# Side-chain changes in a minibinder for a pyridoxamine 5'-phosphate oxidase domain protein

Target, a pyridoxamine 5'-phosphate oxidase N-terminal domain-containing protein: MNKNLRKLIKEYLQEAKMMQLATSLDNMPWICNVWFAADSDLNIYWFSSTTRKHSKDILKNPNVAAAIVLPQSPKDTPRGIQLKGTAKVLDDQKDVDKAIAVYKYRIFPMETIEKFMKDPEFPHKFYKIKPSQIVLFDGVNFPEKWRQELNL

Starting binder, 94 residues: GREERVQKLFDTVFPAIQHLLIDDDDGKESVATMARAVKNVIDGVKEAIAALGLEPLTPDDLDEARRGLKRKAVELGVYELERFLEIADLAFGV

Backbone model:
């Protein structure tokens, strides 16, 4: 039963705020940092200008991966998330409204979101990953098998 | 109170500057463009204060927030400190 695994993944995604996002274009990988928020279905949202390299990569190739880690040292049992999935920019108002609800006040207040969305030179939009697989590394909760895989 | 409104401005602008610097993943965005975007965020805070019927921020309040942003950025050793400080000055009209 994956109930406890889903709960642990959700808890980690609520604790962490920054994600290392991997994009790819023409067989060349790219990696960047984004502030993210996750919803209860484990979809992942972030807010970026449409003019950024990672934003442009996604338009041409929606396949992404990400890593999410919190501060840790070599003496700790490793904890973290790896994931893969597909990313897209959100244009439908229902999707945007949900992203705002998930994202606001975790990272930015509403007035900041509105100003960045309306910016004439680098308008910001919400982006969403729908994960196909999330891997939790958690040696505390799973001391005999640290790597736990959730397929979605 | 005044201190709460100045703190609100600080708490809104500090992460906005950091976001713009981090979101610039290939490093090509100009400080001038980022500062203009931050100025719009500052205006948004002023609009929110007005919408709540609260007393407006004075020029001294704005200058206090600006100096506080710069002081905290130096204290923390923030990402791209020189660009952070320049953005803060330009966004506040210095």
């Amino acid at each position: 039963m994956n109930k406890n695994l889903r709960k642990l993944i959700k808890e980690y995604l609520q604790e962490a705020k920054m994600m290392q996002l991997a994009t790819s274009l023409d067989n060349m990988p790219w990696i960047c940092n984004v502030w993210f928020a996750a919803d209860s279905d484990l979809n992942i949202y972030w807010f970026s200008s449409t003019t950024r390299k990672h934003s442009k990569d996604i338009l041409k190739n929606p396949n992404v991966a990400a890593a999410i880690v919190l501060p840790q040292s070599p003496k700790d049992t490793p904890r973290g998330i790896q994931l893969k999935g597909t990313a897209k920019v959100l244009d439908d108002q229902k999707d945007v409204d949900k992203a705002i609800a998930v994202y606001k006040y975790r990272i930015f207040p509403m007035e900041t979101i509105e100003k960045f969305m309306k910016d004439p030179e680098f308008p910001h939009k919400f982006y969403k990953i729908k994960p196909s697989q999330i891997v939790l590394f958690d040696g505390v909760n799973f001391p005999e098998k640290w790597r736990q895989e959730l397929n979605l | 109170g005044r201190e709460e409104r100045v703190q609100k401005l600080f708490d809104t602008v500090f992460p906005a500057i950091q976001h713009l610097l981090i979101d610039d993943d290939d490093g090509k965005e100009s400080v001038a463009t980022m500062a203009r975007a931050v100025k719009n965020v500052i205006d948004g805070v002023k609009e929110a204060i007005a919408a709540l019927g609260l007393e407006p921020l004075t020029p001294d309040d704005l200058d206090e927030a600006r100096r506080g942003l710069k002081r905290k950025a130096v204290e923390l050793g923030v990402y791209e400190l020189e660009r952070f400080l320049e953005i803060a000055d330009l966004a506040f009209g210095v």

The target's site included an aromatic patch around Phe108, Phe116, Phe122 and His124, flanked by Glu111, Lys115, Asp119 and Glu121. Nearby, Arg52, Lys53 and His54 formed a polar rim beside Trp30. The binder approached with its first two helices and the loop between them.

All structures and binding effects here were computed, not measured. Each candidate was made from the best design so far, called the template, and compared with it.

## The first helix and its loop

The first candidate changed Ala16 to Gly, His19 to Lys and Asp24 to Glu, and was expected to be a far weaker binder. In the template, Ala16 and His19 met the target's aromatic patch, and Asp24 paired with target Arg52. The candidate could not be placed reliably. Glycine tends to destabilize helices and lysine is costly to bury, but no single change could be blamed.

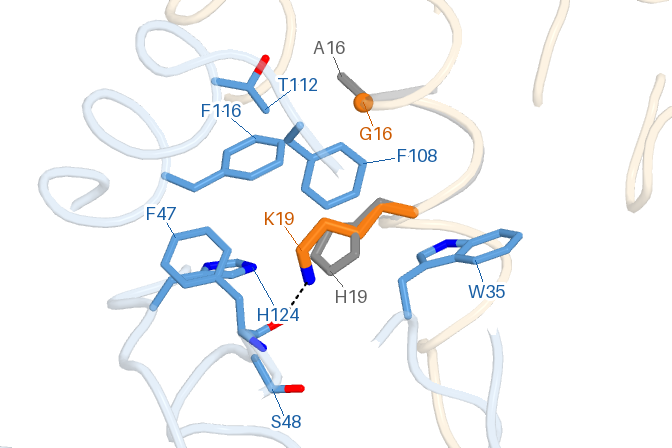
His19 to Lys and Ala16 to Gly near target Phe108, Phe116 and His124, with old side chains gray, new ones orange and target residues blue. Dashes in these pictures mark polar contacts in a single prediction; the text goes by what most predictions agree on, which may be fewer bonds.

Changing Pro15 to Phe, Ile22 to Met and Arg36 to Tyr gave a weaker predicted binder. Phe15 leaned against target Phe108, and Met22 added target Met18 and Val34 to its old neighbors, Asn33 and Trp35. On the second helix, however, Tyr36 lost arginine's salt bridges to target Asp119 and Glu121, which may have outweighed the added packing.

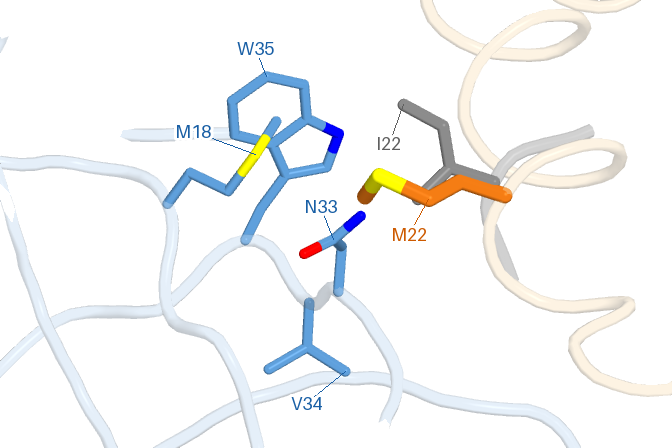
Ile22 to Met beside target Met18, Asn33, Val34 and Trp35.

With Asp25 changed to Gln and Thr33 to His, the candidate was expected to bind more weakly. Asp25 had hydrogen-bonded to target Trp30 and His54 and to the backbone of Lys53 and His54. The longer, neutral glutamine kept a bond to His54 but lost those to Trp30 and the backbone. His33 retained threonine's partners, so the loop seemed the likelier cause.

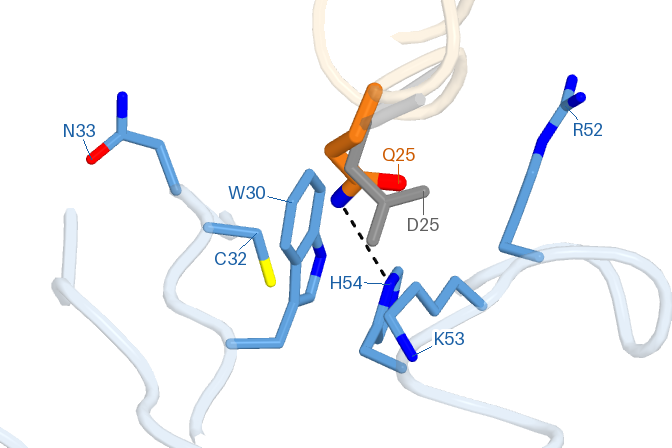
Asp25 to Gln near target Trp30, Cys32, Lys53 and His54.

His19 to Phe, made alone, was expected to yield a stronger binder. Phenylalanine gave up a hydrogen bond to target His124, but still lay against that residue, Phe108 and Phe116, and also reached target Phe47. A nonpolar ring probably suited these aromatic surroundings better. This candidate became the template.

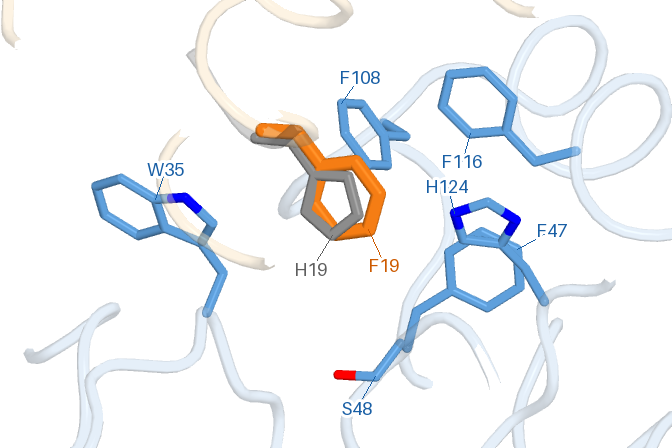
His19 to Phe among target Phe47, Phe108, Phe116 and His124.

Next came Asp25 to Ser, Ala37 to Ser and Gly44 to Gln, giving a much weaker predicted binder. Short Ser25 only grazed the target rim that aspartate had gripped. Ser37 left target Phe122 and hydrogen-bonded to Asp119, while Gln44 reached target Glu111 and Lys115. These new contacts apparently could not make up for the losses.

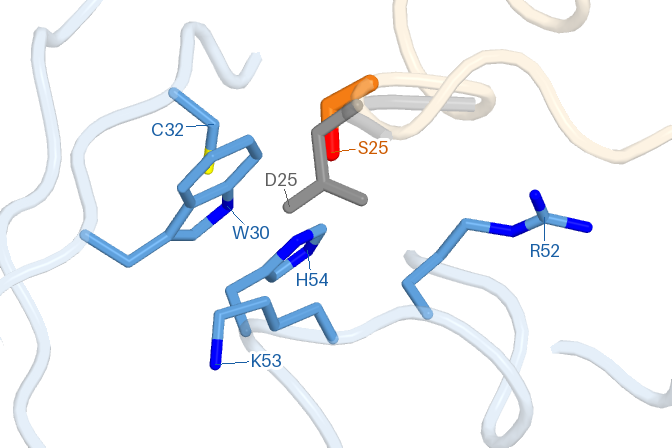
Asp25 to Ser near target Trp30, Arg52, Lys53 and His54.

Lys8 to Ser with Asp23 to Asn left expected binding about the same, and neither was kept. Lys8 had only brushed target Glu111 in this template, and serine made no lasting contact. Asn23 lost the salt bridge to target Arg52 but preserved the hydrogen bonds to Ser48, Ser49 and Arg52, suggesting that these mattered more than its charge.

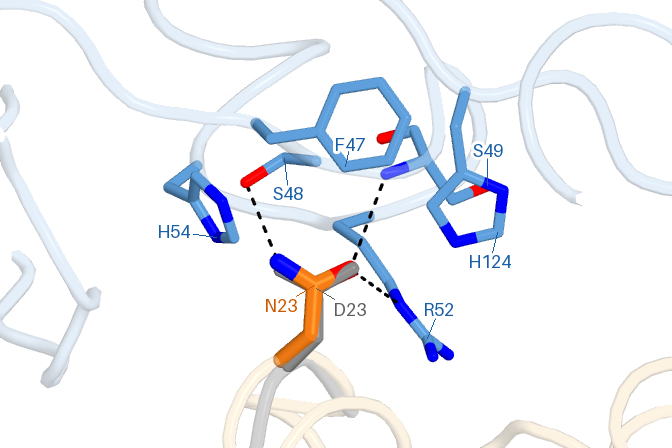
Asp23 to Asn beside target Ser48, Ser49 and Arg52.

## The helices and the edges of the site

A candidate carrying Thr12 to Val and Pro15 to Lys was expected to be a stronger binder. Threonine had scarcely reached target Thr112, whereas the similarly sized but nonpolar valine settled against both Pro109 and Thr112. Lys15 only skimmed target Ile107 and Phe108, though removing proline may have steadied the helix. Both changes entered the template, their contributions unresolved.

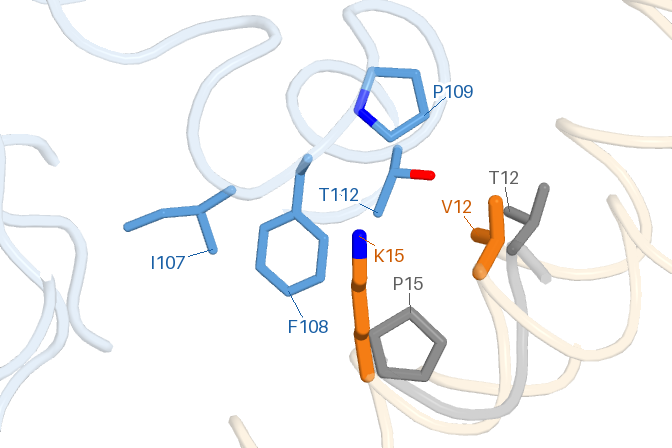
Thr12 to Val and Pro15 to Lys near target Ile107, Phe108, Pro109 and Thr112.

Ala65 to Val made no real difference to predicted binding. Neither side chain at this third-helix position had a lasting target contact, and the template kept alanine.

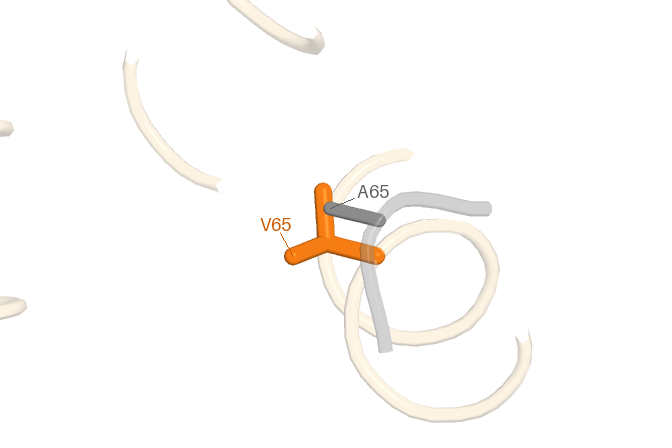
Ala65 to Val, with no target residue close enough to draw.

Arg36 to Tyr together with Glu47 to Arg was expected to make a far weaker binder. In the template, Arg36 paired with target Asp119 and Glu121, and Glu47 with target Lys115. No dependable complex emerged, plausibly because the candidate removed one charge match and turned the other into a repulsion.

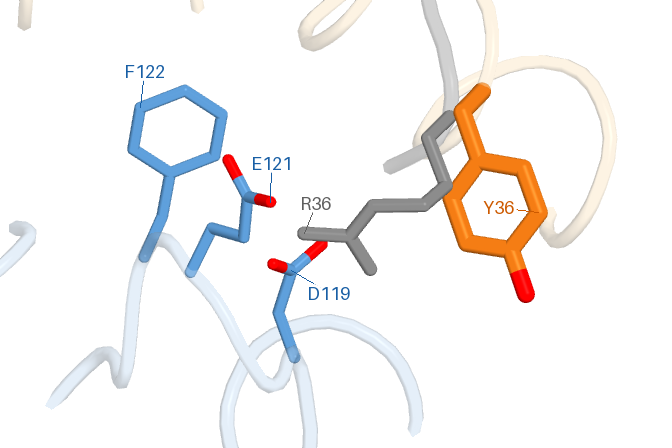
Arg36 to Tyr near target Asp119, Glu121 and Phe122.

## The loop and the aromatic patch

A weaker binder was predicted when Asp25 changed to Asn and Glu29 to Pro. Despite resembling aspartate, Asn25 held none of its contacts with the rim, and binder Asp23 lost its bonds to target Ser48 and Ser49. Pro29 still touched target Phe122. Either the missing charge or proline's constrained backbone could have displaced the loop.

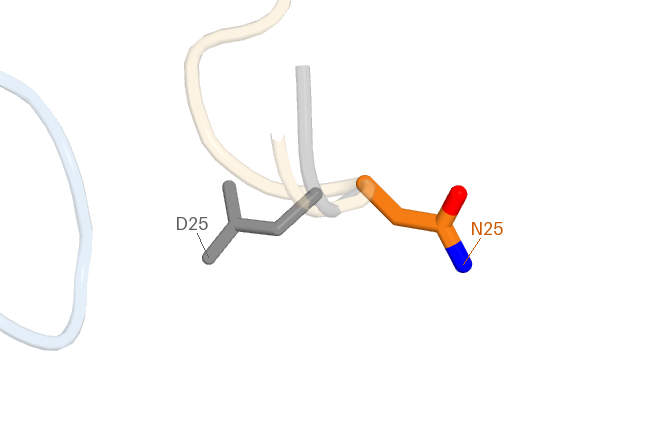
Asp25 to Asn, with the old binder laid onto the new pose and no target residue close enough to draw.

Phe19 to Trp was expected to produce a much weaker binder. Tryptophan kept phenylalanine's partners and added target Trp35 and Ser48. However, binder Ile22 came away from target Met18 and Trp35, and binder Asp23 lost its bond to target His54. The larger ring seemed to gain contacts by pushing its neighbors out of place.

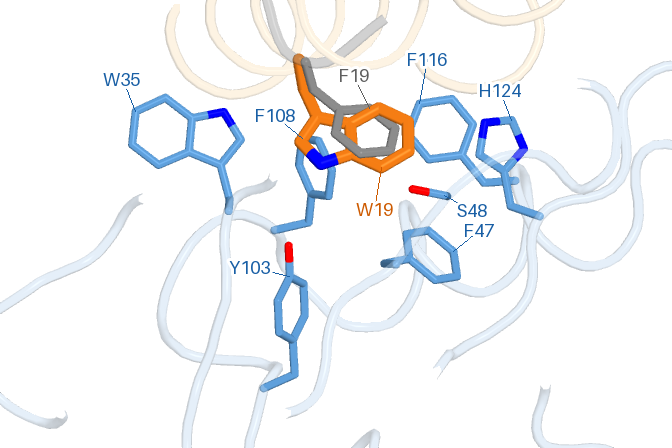
Phe19 to Trp among target Trp35, Phe47, Ser48, Phe108, Phe116 and His124.

Phe19 to Tyr gave a weaker predicted binder. Tyrosine retained the ring contacts and gained a hydrogen bond to the backbone of target Phe47, while binder Leu20 lost its backbone bond to target Arg52. Together with the histidine and tryptophan results, this suggested a snug pocket that preferred a nonpolar ring.

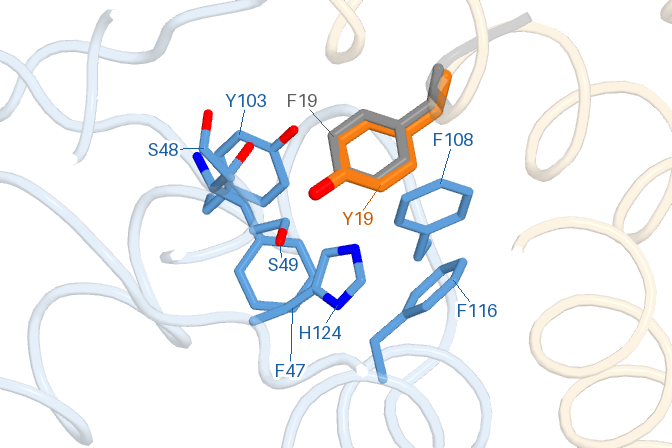
Phe19 to Tyr near target Phe47, Phe108, Phe116 and His124.

The pair Glu29 to Gln and Arg36 to Ile was expected to bind far more weakly. Glu29 had rested against target Phe122, and Arg36 had bridged to target Asp119 and Glu121, which isoleucine could not do. The candidate's placement was too uncertain for new contacts to be read.

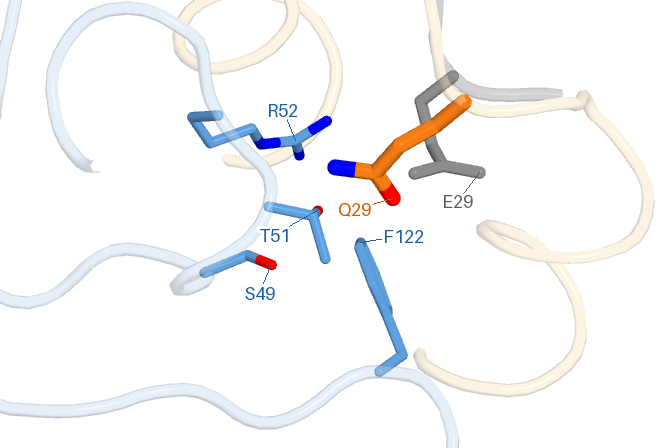
Glu29 to Gln near target Thr51, Arg52 and Phe122, with the candidate laid onto the template's pose.

Changing Ala16 to Ile and Glu29 to Ala made for a much weaker expected binder. Isoleucine pressed against target Phe108, Thr112 and Phe116, where alanine had made only light contact, and Ala29 no longer reached target Phe122. Binder Val12 and Ile22 also lost contact with target Pro109 and Trp35, respectively, so the added bulk may have wedged the helix away.

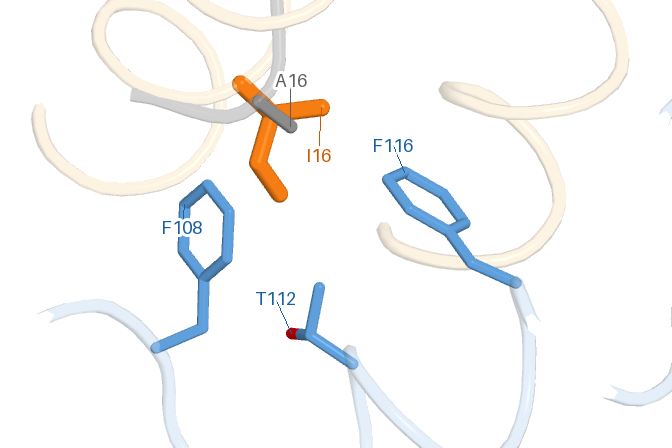
Ala16 to Ile beside target Phe108, Thr112 and Phe116.

## The helix faces and the rim

For Val12 to Glu, Thr33 to Ser and Ala37 to Leu, the prediction was a far weaker binder. Glu12 put a charge beside target Pro109 and lost Thr112. Ser33 stayed against target Phe122, but Leu37 traded that ring for Phe116 and Asp119, and binder Leu20 lost it too. Both the new charge and crowding were plausible causes.

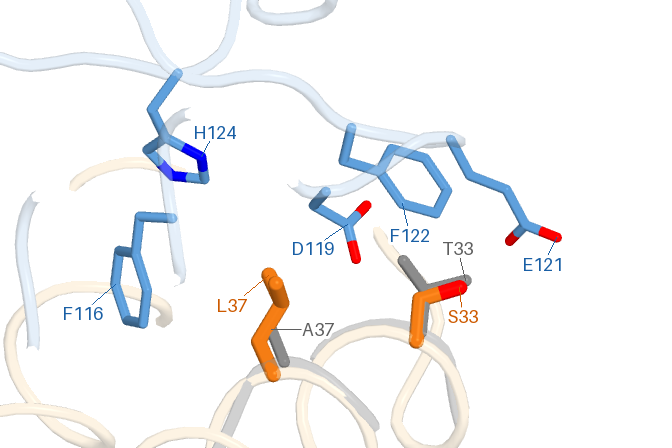
Ala37 to Leu and Thr33 to Ser near target Phe116, Asp119, Glu121 and Phe122.

Asp24 to Ser on its own was expected to give a far weaker binder. A hydrogen bond replaced the salt bridge and packing with target Arg52, and binder Ile22, Asp23 and Asp25 lost contacts as well. The charge pair apparently helped hold this whole stretch in position.

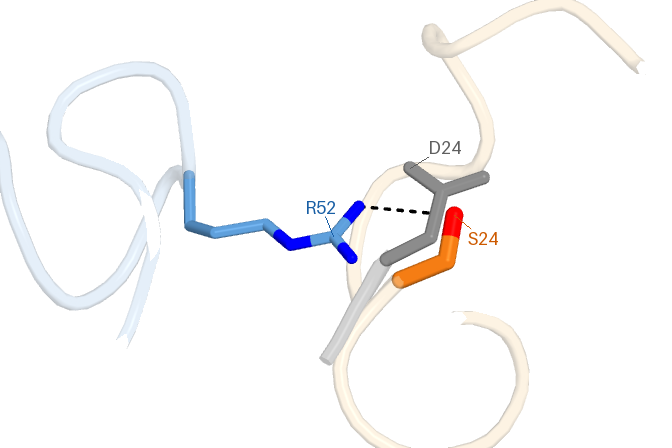
Asp24 to Ser beside target Arg52.

The combination of Lys8 to Tyr, Ala65 to Val and Leu81 to Pro was expected to be a stronger binder, and became the template. Tyr8 exchanged lysine's salt bridge with target Glu111 for a hydrogen bond and laid its ring against Pro109. Binder Lys15 also bonded to the backbone of target Ile107. Positions 65 and 81 had no lasting target contacts, making Tyr8 the likeliest contributor, though it was never tried alone.

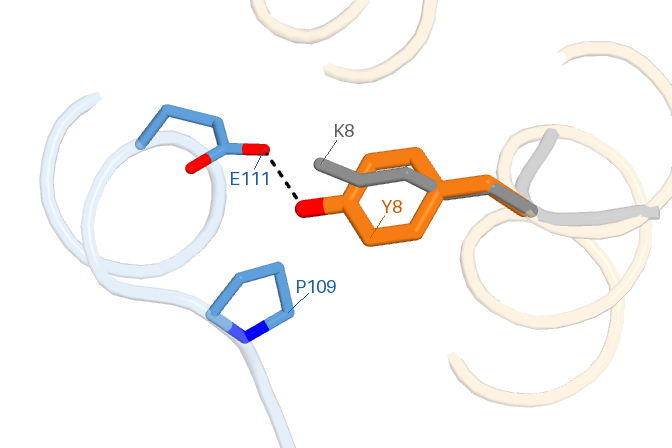
Lys8 to Tyr beside target Pro109 and Glu111.

## The whole interface

That last candidate was the best overall. Its interface was predicted with confidence, and it was expected to be a far stronger binder than the start. It carried Tyr8, Val12, Lys15, Phe19, Val65 and Pro81.

Final binder: GREERVQYLFDVVFKAIQFLLIDDDDGKESVATMARAVKNVIDGVKEAIAALGLEPLTPDDLDEVRRGLKRKAVELGVYEPERFLEIADLAFGV

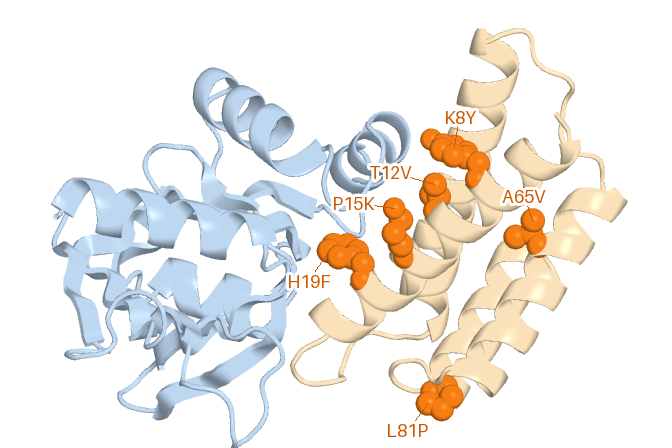
The final complex, with the target pale blue, the binder pale orange and side chains that differ from the start as orange spheres.

At the target's aromatic patch, the predictions favored phenylalanine at binder position 19 over histidine, tyrosine or tryptophan. Binder Leu20, Ile22 and Val41 supplied nonpolar packing around it. The best design kept small alanines at 16 and 37, and used Val12 and Tyr8 to cover target Pro109.

At the polar rim, the predictions favored Asp24 facing target Arg52, Asp25 against target Trp30, Lys53 and His54, and a hydrogen-bonding aspartate or asparagine at 23. On the second helix, they favored retaining Arg36 opposite target Asp119 and Glu121, and Glu47 opposite target Lys115. Only the preferences at 19 and 24 rested on isolated changes. Overall, the predictions argued against removing these charged anchors, apart from the one at 23, and against adding bulk that displaced neighboring contacts.